Substitutions in a nanobody against a CULT domain-containing protein

Target, a CULT domain-containing protein from Pseudomonadota: MQFVLNHYWFKKNEFETDKRFREERKEDLAKERSKKILCKYCKNHITNMDDAILVEDKHTHTFSNPAGYIYTINCYQSAPGCLVAGESTDEFSWFKGYDWQLAFCNSCHEHLGWLFTNGQQFYALISDRLSQDV

Starting nanobody, numbered sequentially along its chain: QVQLVESGGGLVQAGGSLRLSCTASGYPFSKLYMAWYRQAPGKERELVAAITSKGRTNYADSVKGRFTISRDNTKNTVSLQMDSLKPEDTAVYYCNAIRQDRGYMGYSMFWGQGTQVTVSS

A model of the two together, with the target as the first chain:
């Protein structure tokens, strides 16, 4: 029974692949760090510049809420640094056909924006509550 | 006007357990997003655990596997079961509620007075 042969082959290939993978990963992590989007208040990692998307042909939108407060928001495909709260609702939604929920920093709990959903999803994050890690 | 009343704090030896409780009133509890925060002397307030209206939980890395947040919508309470307590868990613990304000695409945030937890070695 040749139980050990697959272990030897796997370990040898894993060693050579692991060295190259670690060198490539260091370069990728450095690039990702330079592209990070942080919570302005606590510097928690919220999303990445590579997650930026266009919604209705724009990355950046300016809207008012029903009380007249003005928000400038940036759109992102994902925001793993956000904690989503509240019921999904389309009331006063800025994007036709989308429901919204609140999005908070998952570290300091500051309000950063909204999650919009309609089978697909994106985050609209308030631009002056974010910072870039340069 | 959401009102929050905490209980269950106190002094406990390291490795022991405490259960914090928070009762909410003044708004339908099943619609509130609930959390526990803590603040140790000389440190900033930090999120410990949160539970959504639908029961999804989130925990600080420092308490994962030791603390359990839960809610009872029939009693309007959120609880924090704290097991395997360490001296670094010593802090004032605050109950927090978020009420979604649909009319503003926003929220209101409410705090309890806090309850002291002291873990002695």
């Amino acid at each position: 029974m040749q139980f050990v042969l697959n272990h030897y082959w796997f370990k040898k290939n894993e060693f050579e692949t692991d060295k190259r993978f670690r060198e490539e990963r260091k370069e990728d992590l450095a690039k990702e760090r330079s592209k990070k989007i942080l919570c302005k208040y606590c510097k928690n990692h919220i999303t990445n510049m590579d997650d930026a998307i266009l919604v209705e042909d724009k990355h950046t939108h300016t809207f008012s809420n029903p009380a007249g407060y003005i928000y400038t928001i940036n759109c992102y495909q994902s925001a793993p640094g956000c904690l989503v709260a509240g019921e999904s609702t389309d009331e006063f939604s800025w994007f036709k056909g989308y429901d919204w929920q609140l999005a908070f920093c998952n570290s300091c709990h500051e309000h950063l924006g909204w999650l919009f959903t309609n089978g697909q999803q994106f985050y609209a994050l308030i631009s002056d509550r974010l910072s870039q890690d340069v | 006007q959401v009102q929050l009343v905490e209980s269950g704090g106190g002094l406990v030896q390291a490795g022991g357990s405490l259960r914090l409780s928070c009762t909410a009133s003044g708004y339908p509890f099943s619609k509130l997003y609930m959390a526990w925060y803590r603040q140790a002397p000389g440190k900033e307030r930090e999120l410990v655990a949160a539970i959504t209206s639908k029961g999804r939980t989130n925990y600080a890395d420092s308490v994962k596997g030791r603390f359990t947040i839960s809610r009872d919508n029939t009693k309007n309470t959120v609880s924090l079961q704290m097991d395997s307590l360490k001296p670094e868990d010593t802090a004032v613990y605050y109950c927090n509620a978020i009420r979604q304000d649909r009319g503003y695409m926003g929220y209101s945030m409410f705090w309890g007075q806090g309850t002291q937890v002291t873990v002695s070695s």

All structures and outcomes here are computed predictions, and none comes from an experiment.

1. Q: The starting nanobody is the first template, the best design so far. What does p.Ser53Lys/p.Met105Val do to it? A: The modelled interaction gets much weaker, and the template stays. Ser53 in CDR2 has no consistent contact, whereas Met105 in CDR3 nestles among the target's Phe92, Trp94, Trp100, Trp114 and Phe116, with a backbone hydrogen bond to Trp114. The mutant cannot be placed reliably. Valine may be too short for this aromatic pocket, but the lysine could also be responsible.

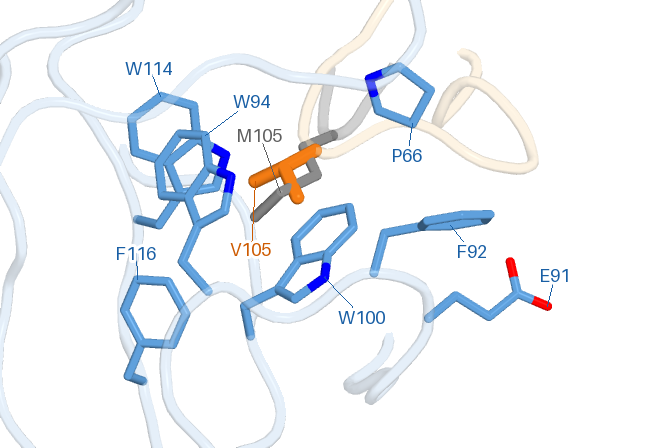
The p.Met105Val substitution among target Phe92, Trp94, Trp100, Trp114 and Phe116, with the old side chain gray, the new one orange and target residues blue. In every panel, a dashed line is a polar contact in that particular model; the discussion ignores those that don't recur across predictions.

2. Q: How does p.Asp101Trp in CDR3 fare? A: It is predicted to be highly advantageous and becomes the template. Local contacts do not explain this: Asp101 only grazes target Trp100, and the new tryptophan has no lasting partner. Elsewhere, binder Tyr33 trades target Leu83 and His109 for Gly86, while framework Tyr37 gains Leu83 and Glu44 hydrogen-bonds to Ser107. Binder Arg102 loses its salt bridge to Glu87. The benefit may be indirect, through loop shape or removal of a negative charge.

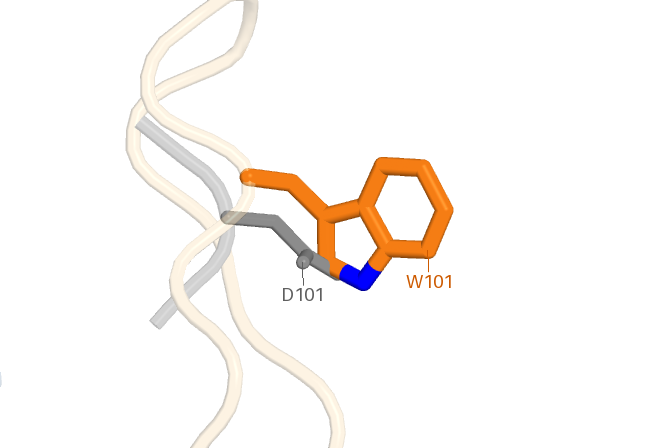
The p.Asp101Trp substitution, with no target residue near enough to be drawn.

3. Q: What follows from p.Arg102Thr/p.Tyr107Leu, both in CDR3? A: The pair is predicted to be very damaging and is dropped. Arg102 lies against target Thr89 and forms a salt bridge with Glu91; threonine keeps both partners but offers only an uncharged hydrogen bond. Leucine retains Tyr107's neighbours, target Leu102, Phe104 and His111. The lost charge or the lost ring could be the cause.

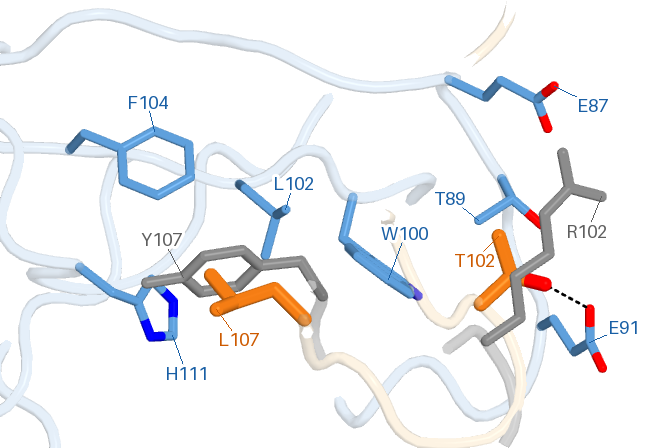
The p.Arg102Thr/p.Tyr107Leu substitutions with target Thr89, Glu91, Leu102, Phe104 and His111.

4. Q: What happens with p.Tyr33Phe in CDR1? A: The modelled interaction weakens, so the template is kept. Tyr33 rests on target Ala85 and Gly86, whereas phenylalanine touches Leu83, Ala85 and His109. Binder Tyr37 and Leu47 lose Leu83, and Glu44 loses its bond to Ser107. The hydroxyl may help position the ring toward Gly86.

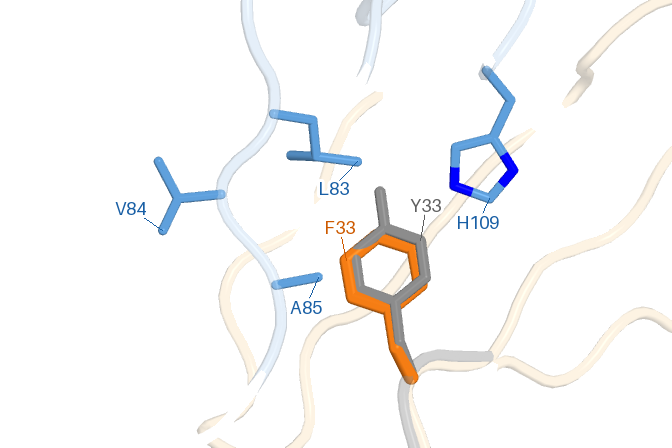
The p.Tyr33Phe substitution near target Leu83, Ala85 and His109, with the old binder overlaid on the new pose.

5. Q: And p.Tyr107Asp? A: This is predicted to be damaging and is not retained. Aspartate scarcely reaches target Leu102, Phe104 and His111, which the tyrosine covers. The nanobody shifts, bringing its Tyr33, Thr52 and Arg56 to target Glu87. A short, charged side chain probably suits this largely nonpolar patch poorly.

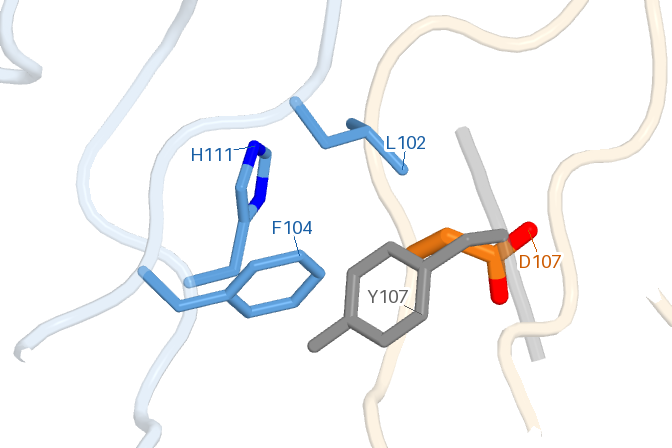
The p.Tyr107Asp substitution beside target Leu102, Phe104 and His111.

6. Q: What is the effect of p.Ile98Glu in CDR3? A: The template stands, as the modelled interaction becomes far weaker. Ile98 leans on target Phe104, and with glutamate there is no dependable model of the complex. Burying a carboxylate against an aromatic face is a likely cost.

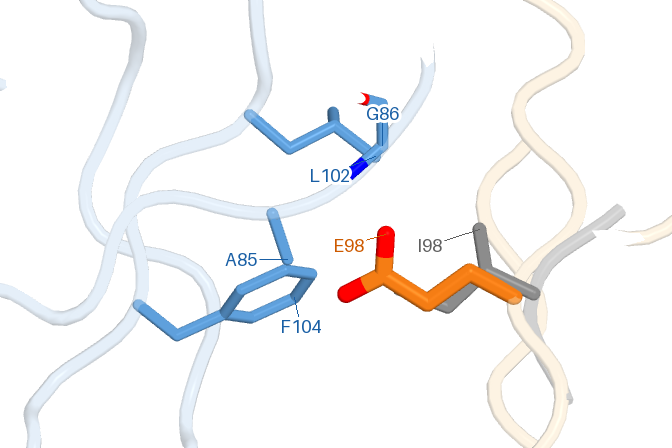
The p.Ile98Glu substitution near target Ala85, Leu102 and Phe104, with the mutant overlaid on the template's pose.

7. Q: How does p.Tyr33Asp compare with the template? A: It is predicted to be tolerated, with no real gain, and is not adopted. Aspartate keeps contact with target Ala85 and hydrogen-bonds to the Gly86 backbone. Binder Arg102 regains its salt bridge to Glu87, though binder Glu44 and Ser53 lose hydrogen bonds. A polar link to Gly86 seems able to stand in for the ring.

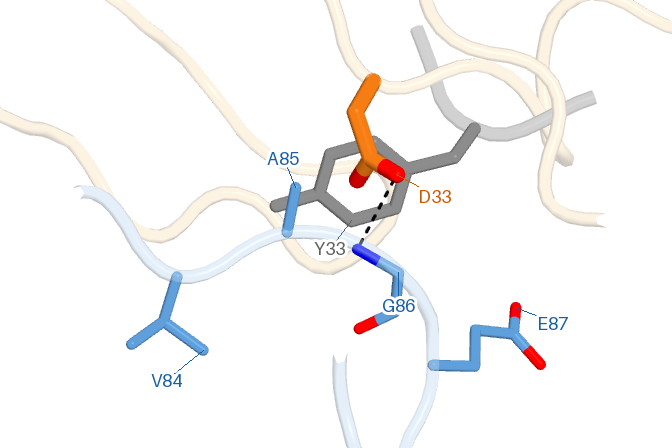
The p.Tyr33Asp substitution beside target Val84, Ala85, Gly86 and Glu87.

8. Q: What about p.Tyr33Ala? A: The modelled interaction weakens sharply, leaving the template in place. Alanine only brushes target Ala85 and misses Gly86. A methyl group presumably supplies neither tyrosine's reach nor aspartate's hydrogen bond.

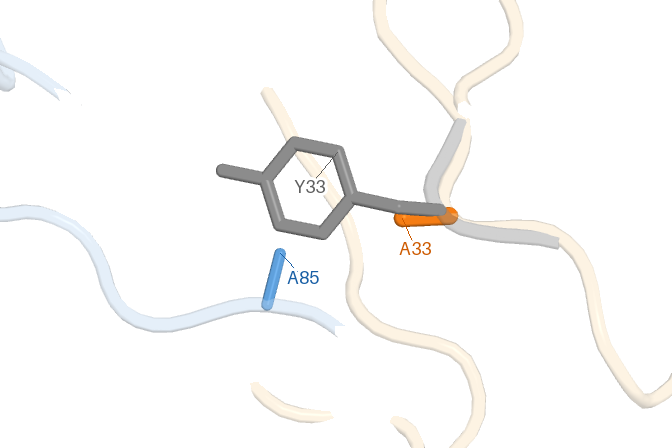
The p.Tyr33Ala substitution near target Ala85, with the old binder overlaid on the new pose.

9. Q: What does p.Tyr33Arg/p.Gly106Ile do? A: It is predicted to be severely damaging and is discarded. In the template, Tyr33 meets target Ala85 and Gly86, while Gly106 in CDR3 skims target Trp100 and Leu102. The mutant has no trustworthy placement. Arginine may fit badly, or isoleucine may crowd the loop where glycine leaves room; the two effects cannot be separated.

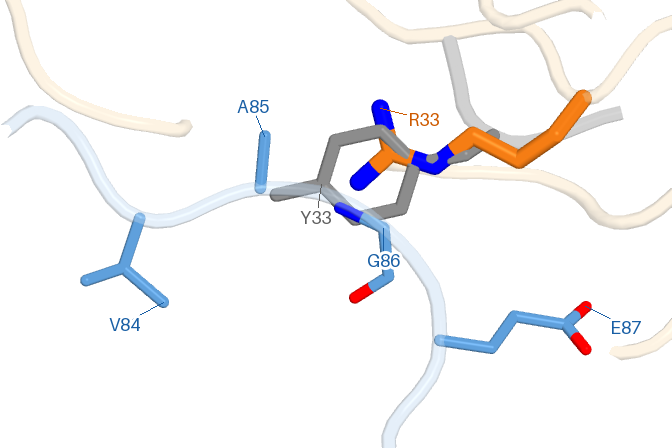
The p.Tyr33Arg substitution near target Val84, Ala85, Gly86 and Glu87.

10. Q: What is the outcome of p.Arg102Ile/p.Tyr107Leu? A: The modelled interaction is much weaker, and the template is unchanged. Isoleucine touches target Thr89, Glu91 and Trp100 but cannot form arginine's salt bridge, and leucine again keeps tyrosine's neighbours. Both this mutant and mutant 3 lose the positive charge and carry Leu107, so neither shows which change matters more.

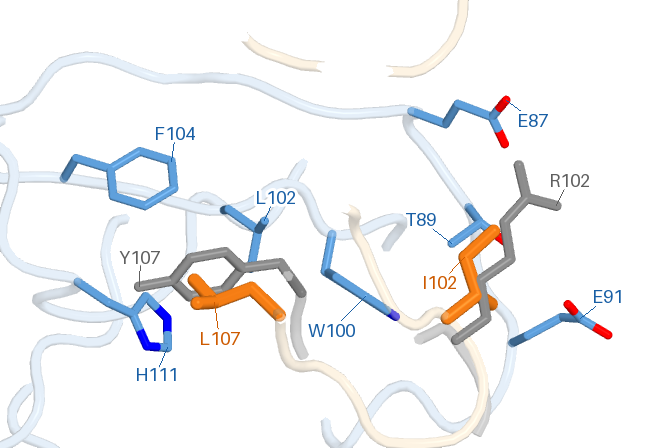
The p.Arg102Ile/p.Tyr107Leu substitutions with target Thr89, Glu91, Trp100, Leu102, Phe104 and His111.

11. Q: How does p.Gly103Ala/p.Tyr104Ile in CDR3 fare? A: The modelled interaction gets stronger, and both substitutions enter the template. Gly103 hardly meets target Pro66 and Phe92, whereas alanine settles against Phe92. Isoleucine keeps Tyr104's contact and backbone hydrogen bond with target Asn65, but gives up Pro66 and Ala67. Binder Thr52 also gains Glu87. The added methyl may fill a gap or steady the loop, although neither substitution is tested alone.

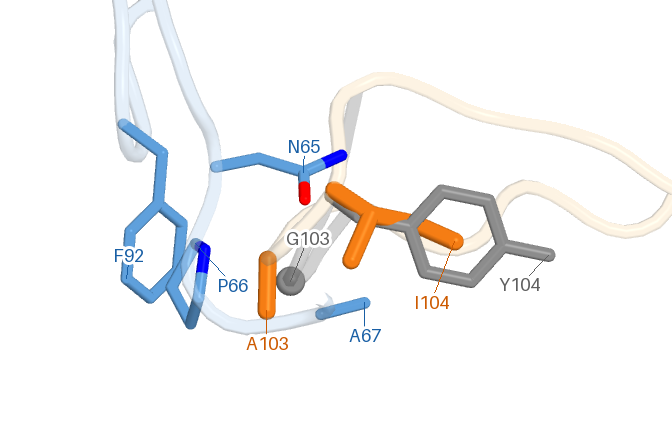
The p.Gly103Ala/p.Tyr104Ile substitutions with target Asn65, Pro66, Ala67 and Phe92.

12. Q: What does p.Tyr33Ile do to this template? A: It is predicted to be strongly damaging and is set aside. Isoleucine keeps target Ala85 but loses Gly86. The nanobody moves, and its framework Tyr37 and Leu47 leave Leu83 while Arg45 leaves His109. Like phenylalanine and alanine, isoleucine has no polar group, which suggests that nonpolar contact alone is insufficient here.

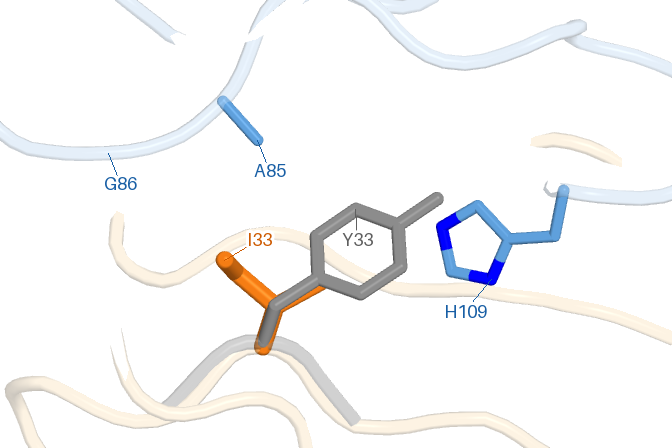
The p.Tyr33Ile substitution near target Ala85, Gly86 and His109, with the old binder overlaid on the new pose.

13. Q: What happens with p.Tyr107Phe? A: The modelled interaction gets far weaker, so tyrosine stays. Phenylalanine touches the same target residues, Leu102, Phe104 and His111, so local contacts do not account for the drop. Farther away, binder Tyr33 swaps Gly86 for Leu83, Tyr37 trades Leu83 for a hydrogen bond to His109, and Arg45 loses His109.

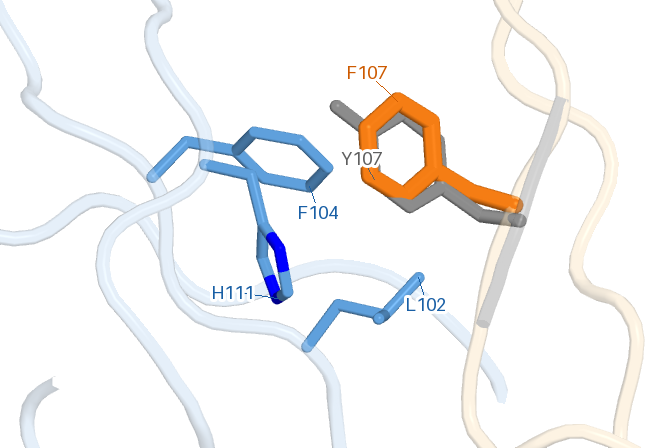
The p.Tyr107Phe substitution beside target Leu102, Phe104 and His111.

14. Q: And p.Tyr107Arg? A: It is predicted to do major damage and is not carried forward. Arginine abandons target Leu102, Phe104 and His111 and makes only a glancing contact with Glu110. The nanobody is repositioned, with its Tyr33 leaving Ala85 and its Leu47 leaving Leu83. As with aspartate, a charged group appears unable to replace the ring on this patch.

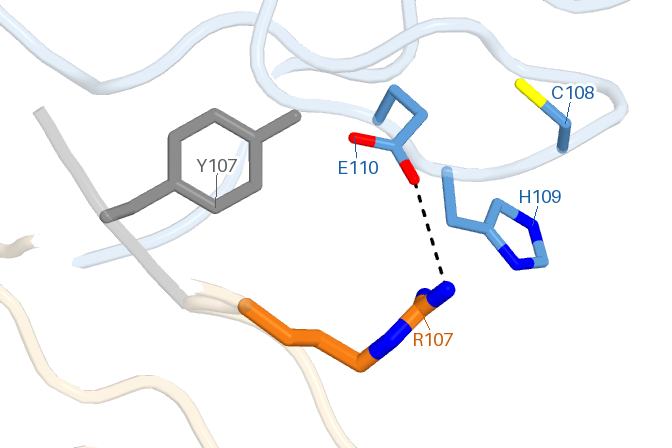
The p.Tyr107Arg substitution near target Cys108, His109 and Glu110.

15. Q: What is the effect of p.Met105Gln? A: The substitution is predicted to be advantageous, and this mutant becomes the template. Glutamine preserves methionine's contacts with target Trp94, Trp100 and Trp114, including the backbone hydrogen bond to Trp114. It loses Phe116 but adds a hydrogen bond to the Phe92 backbone. Similar in length to methionine, it probably fills the aromatic pocket while satisfying a polar group in its wall.

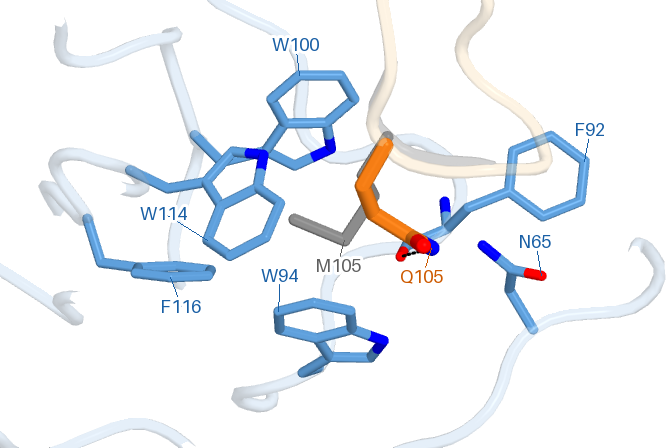
The p.Met105Gln substitution among target Phe92, Trp94, Trp100, Trp114 and Phe116.

16. Q: How does p.Tyr107Ser compare? A: The template is retained, because the modelled interaction weakens greatly. Serine still touches target Leu102 and Phe104 but loses His111. Binder Tyr33 moves from Ala85 to Glu87, and Glu44 lets go of Ser107 on the target. A hydroxyl without the ring seems too small to cover the patch.

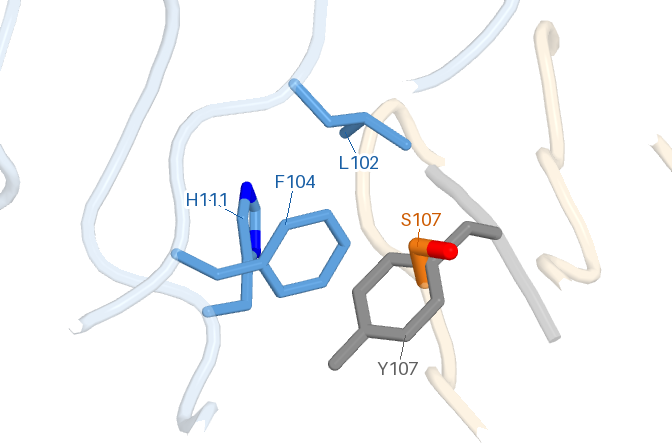
The p.Tyr107Ser substitution beside target Leu102, Phe104 and His111.

17. Q: What follows from p.Gln100Glu in CDR3? A: It is predicted to be very damaging, and glutamine is kept. Gln100 fits against target Gly86, Glu87 and Trp100 and hydrogen-bonds to the Glu87 backbone. With glutamate, the position of the nanobody becomes uncertain. The shape hardly changes, so the likely causes are loss of the amide donor and a negative charge next to Glu87.

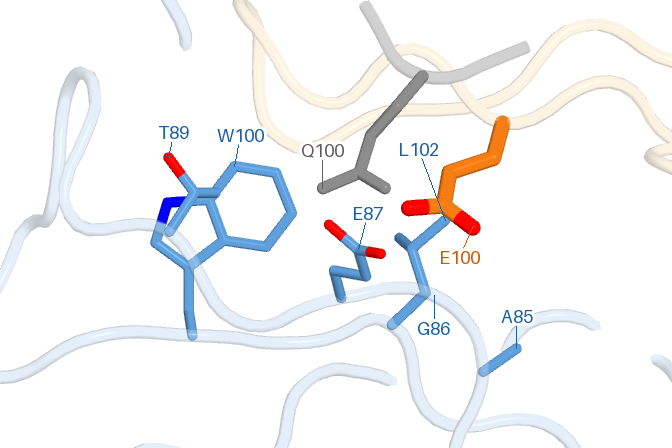
The p.Gln100Glu substitution near target Gly86, Glu87, Trp100 and Leu102.

18. Q: What does p.Tyr107Phe do in the template carrying Gln105? A: It is predicted to be tolerated, ranking about level, and the template stays. Phenylalanine keeps target Leu102, Phe104 and His111. The same substitution is predicted to be very damaging in mutant 13, which differs only in having Met105. The hydroxyl is therefore not always needed, and its value may depend on the rest of the loop.

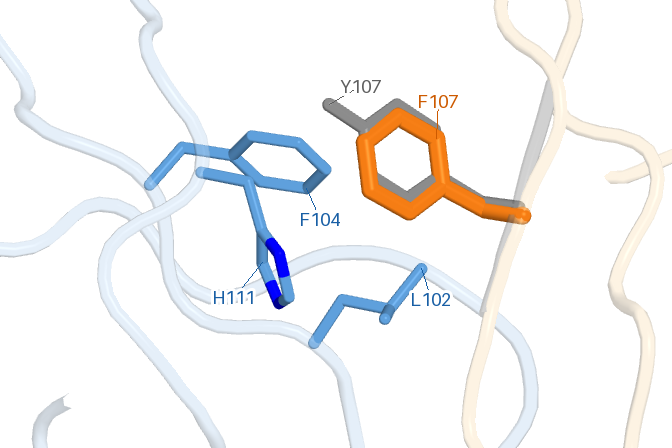
The p.Tyr107Phe substitution in the Gln105 template, beside target Leu102, Phe104 and His111.

The best design overall is mutant 15, carrying p.Asp101Trp/p.Gly103Ala/p.Tyr104Ile/p.Met105Gln. Its modelled interaction is far stronger than that of the starting nanobody, and its interface is predicted with confidence.

Final nanobody: QVQLVESGGGLVQAGGSLRLSCTASGYPFSKLYMAWYRQAPGKERELVAAITSKGRTNYADSVKGRFTISRDNTKNTVSLQMDSLKPEDTAVYYCNAIRQWRAIQGYSMFWGQGTQVTVSS

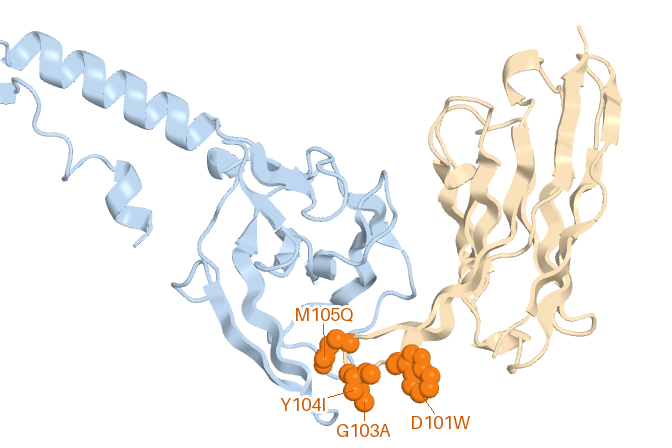
The whole final complex, with the target pale blue, the binder pale orange and side chains that differ from the start as orange spheres.

What does this target want from a binder? The predictions favor an interface carried mainly by CDR3. At binder position 105 they favor glutamine, which reaches into the pocket of target Trp94, Trp100 and Trp114 and bonds to the Phe92 backbone. They favor nonpolar cover for target Phe104, from Ile98 and an aromatic ring at 107, most dependably tyrosine. Along the acidic loop, they favor a neutral amide at binder position 100 beside target Glu87. Binder Arg102 pairs with target Glu91 and seems worth keeping, although it is never changed alone. Ala103 and Ile104 are favored as a pair, facing target Phe92 and Asn65, and Trp101 is favored despite having no steady contact.

Outside CDR3, the predictions favor a residue at 33 that has a polar oxygen and reaches target Ala85 and Gly86, either tyrosine or aspartate. The best design also sets framework Tyr37 and Leu47 against target Leu83, Glu44 against Ser107 and Arg45 against His109. The predictions argue against glutamate at binder positions 98 and 100, small or charged side chains at 107, and purely nonpolar ones at 33.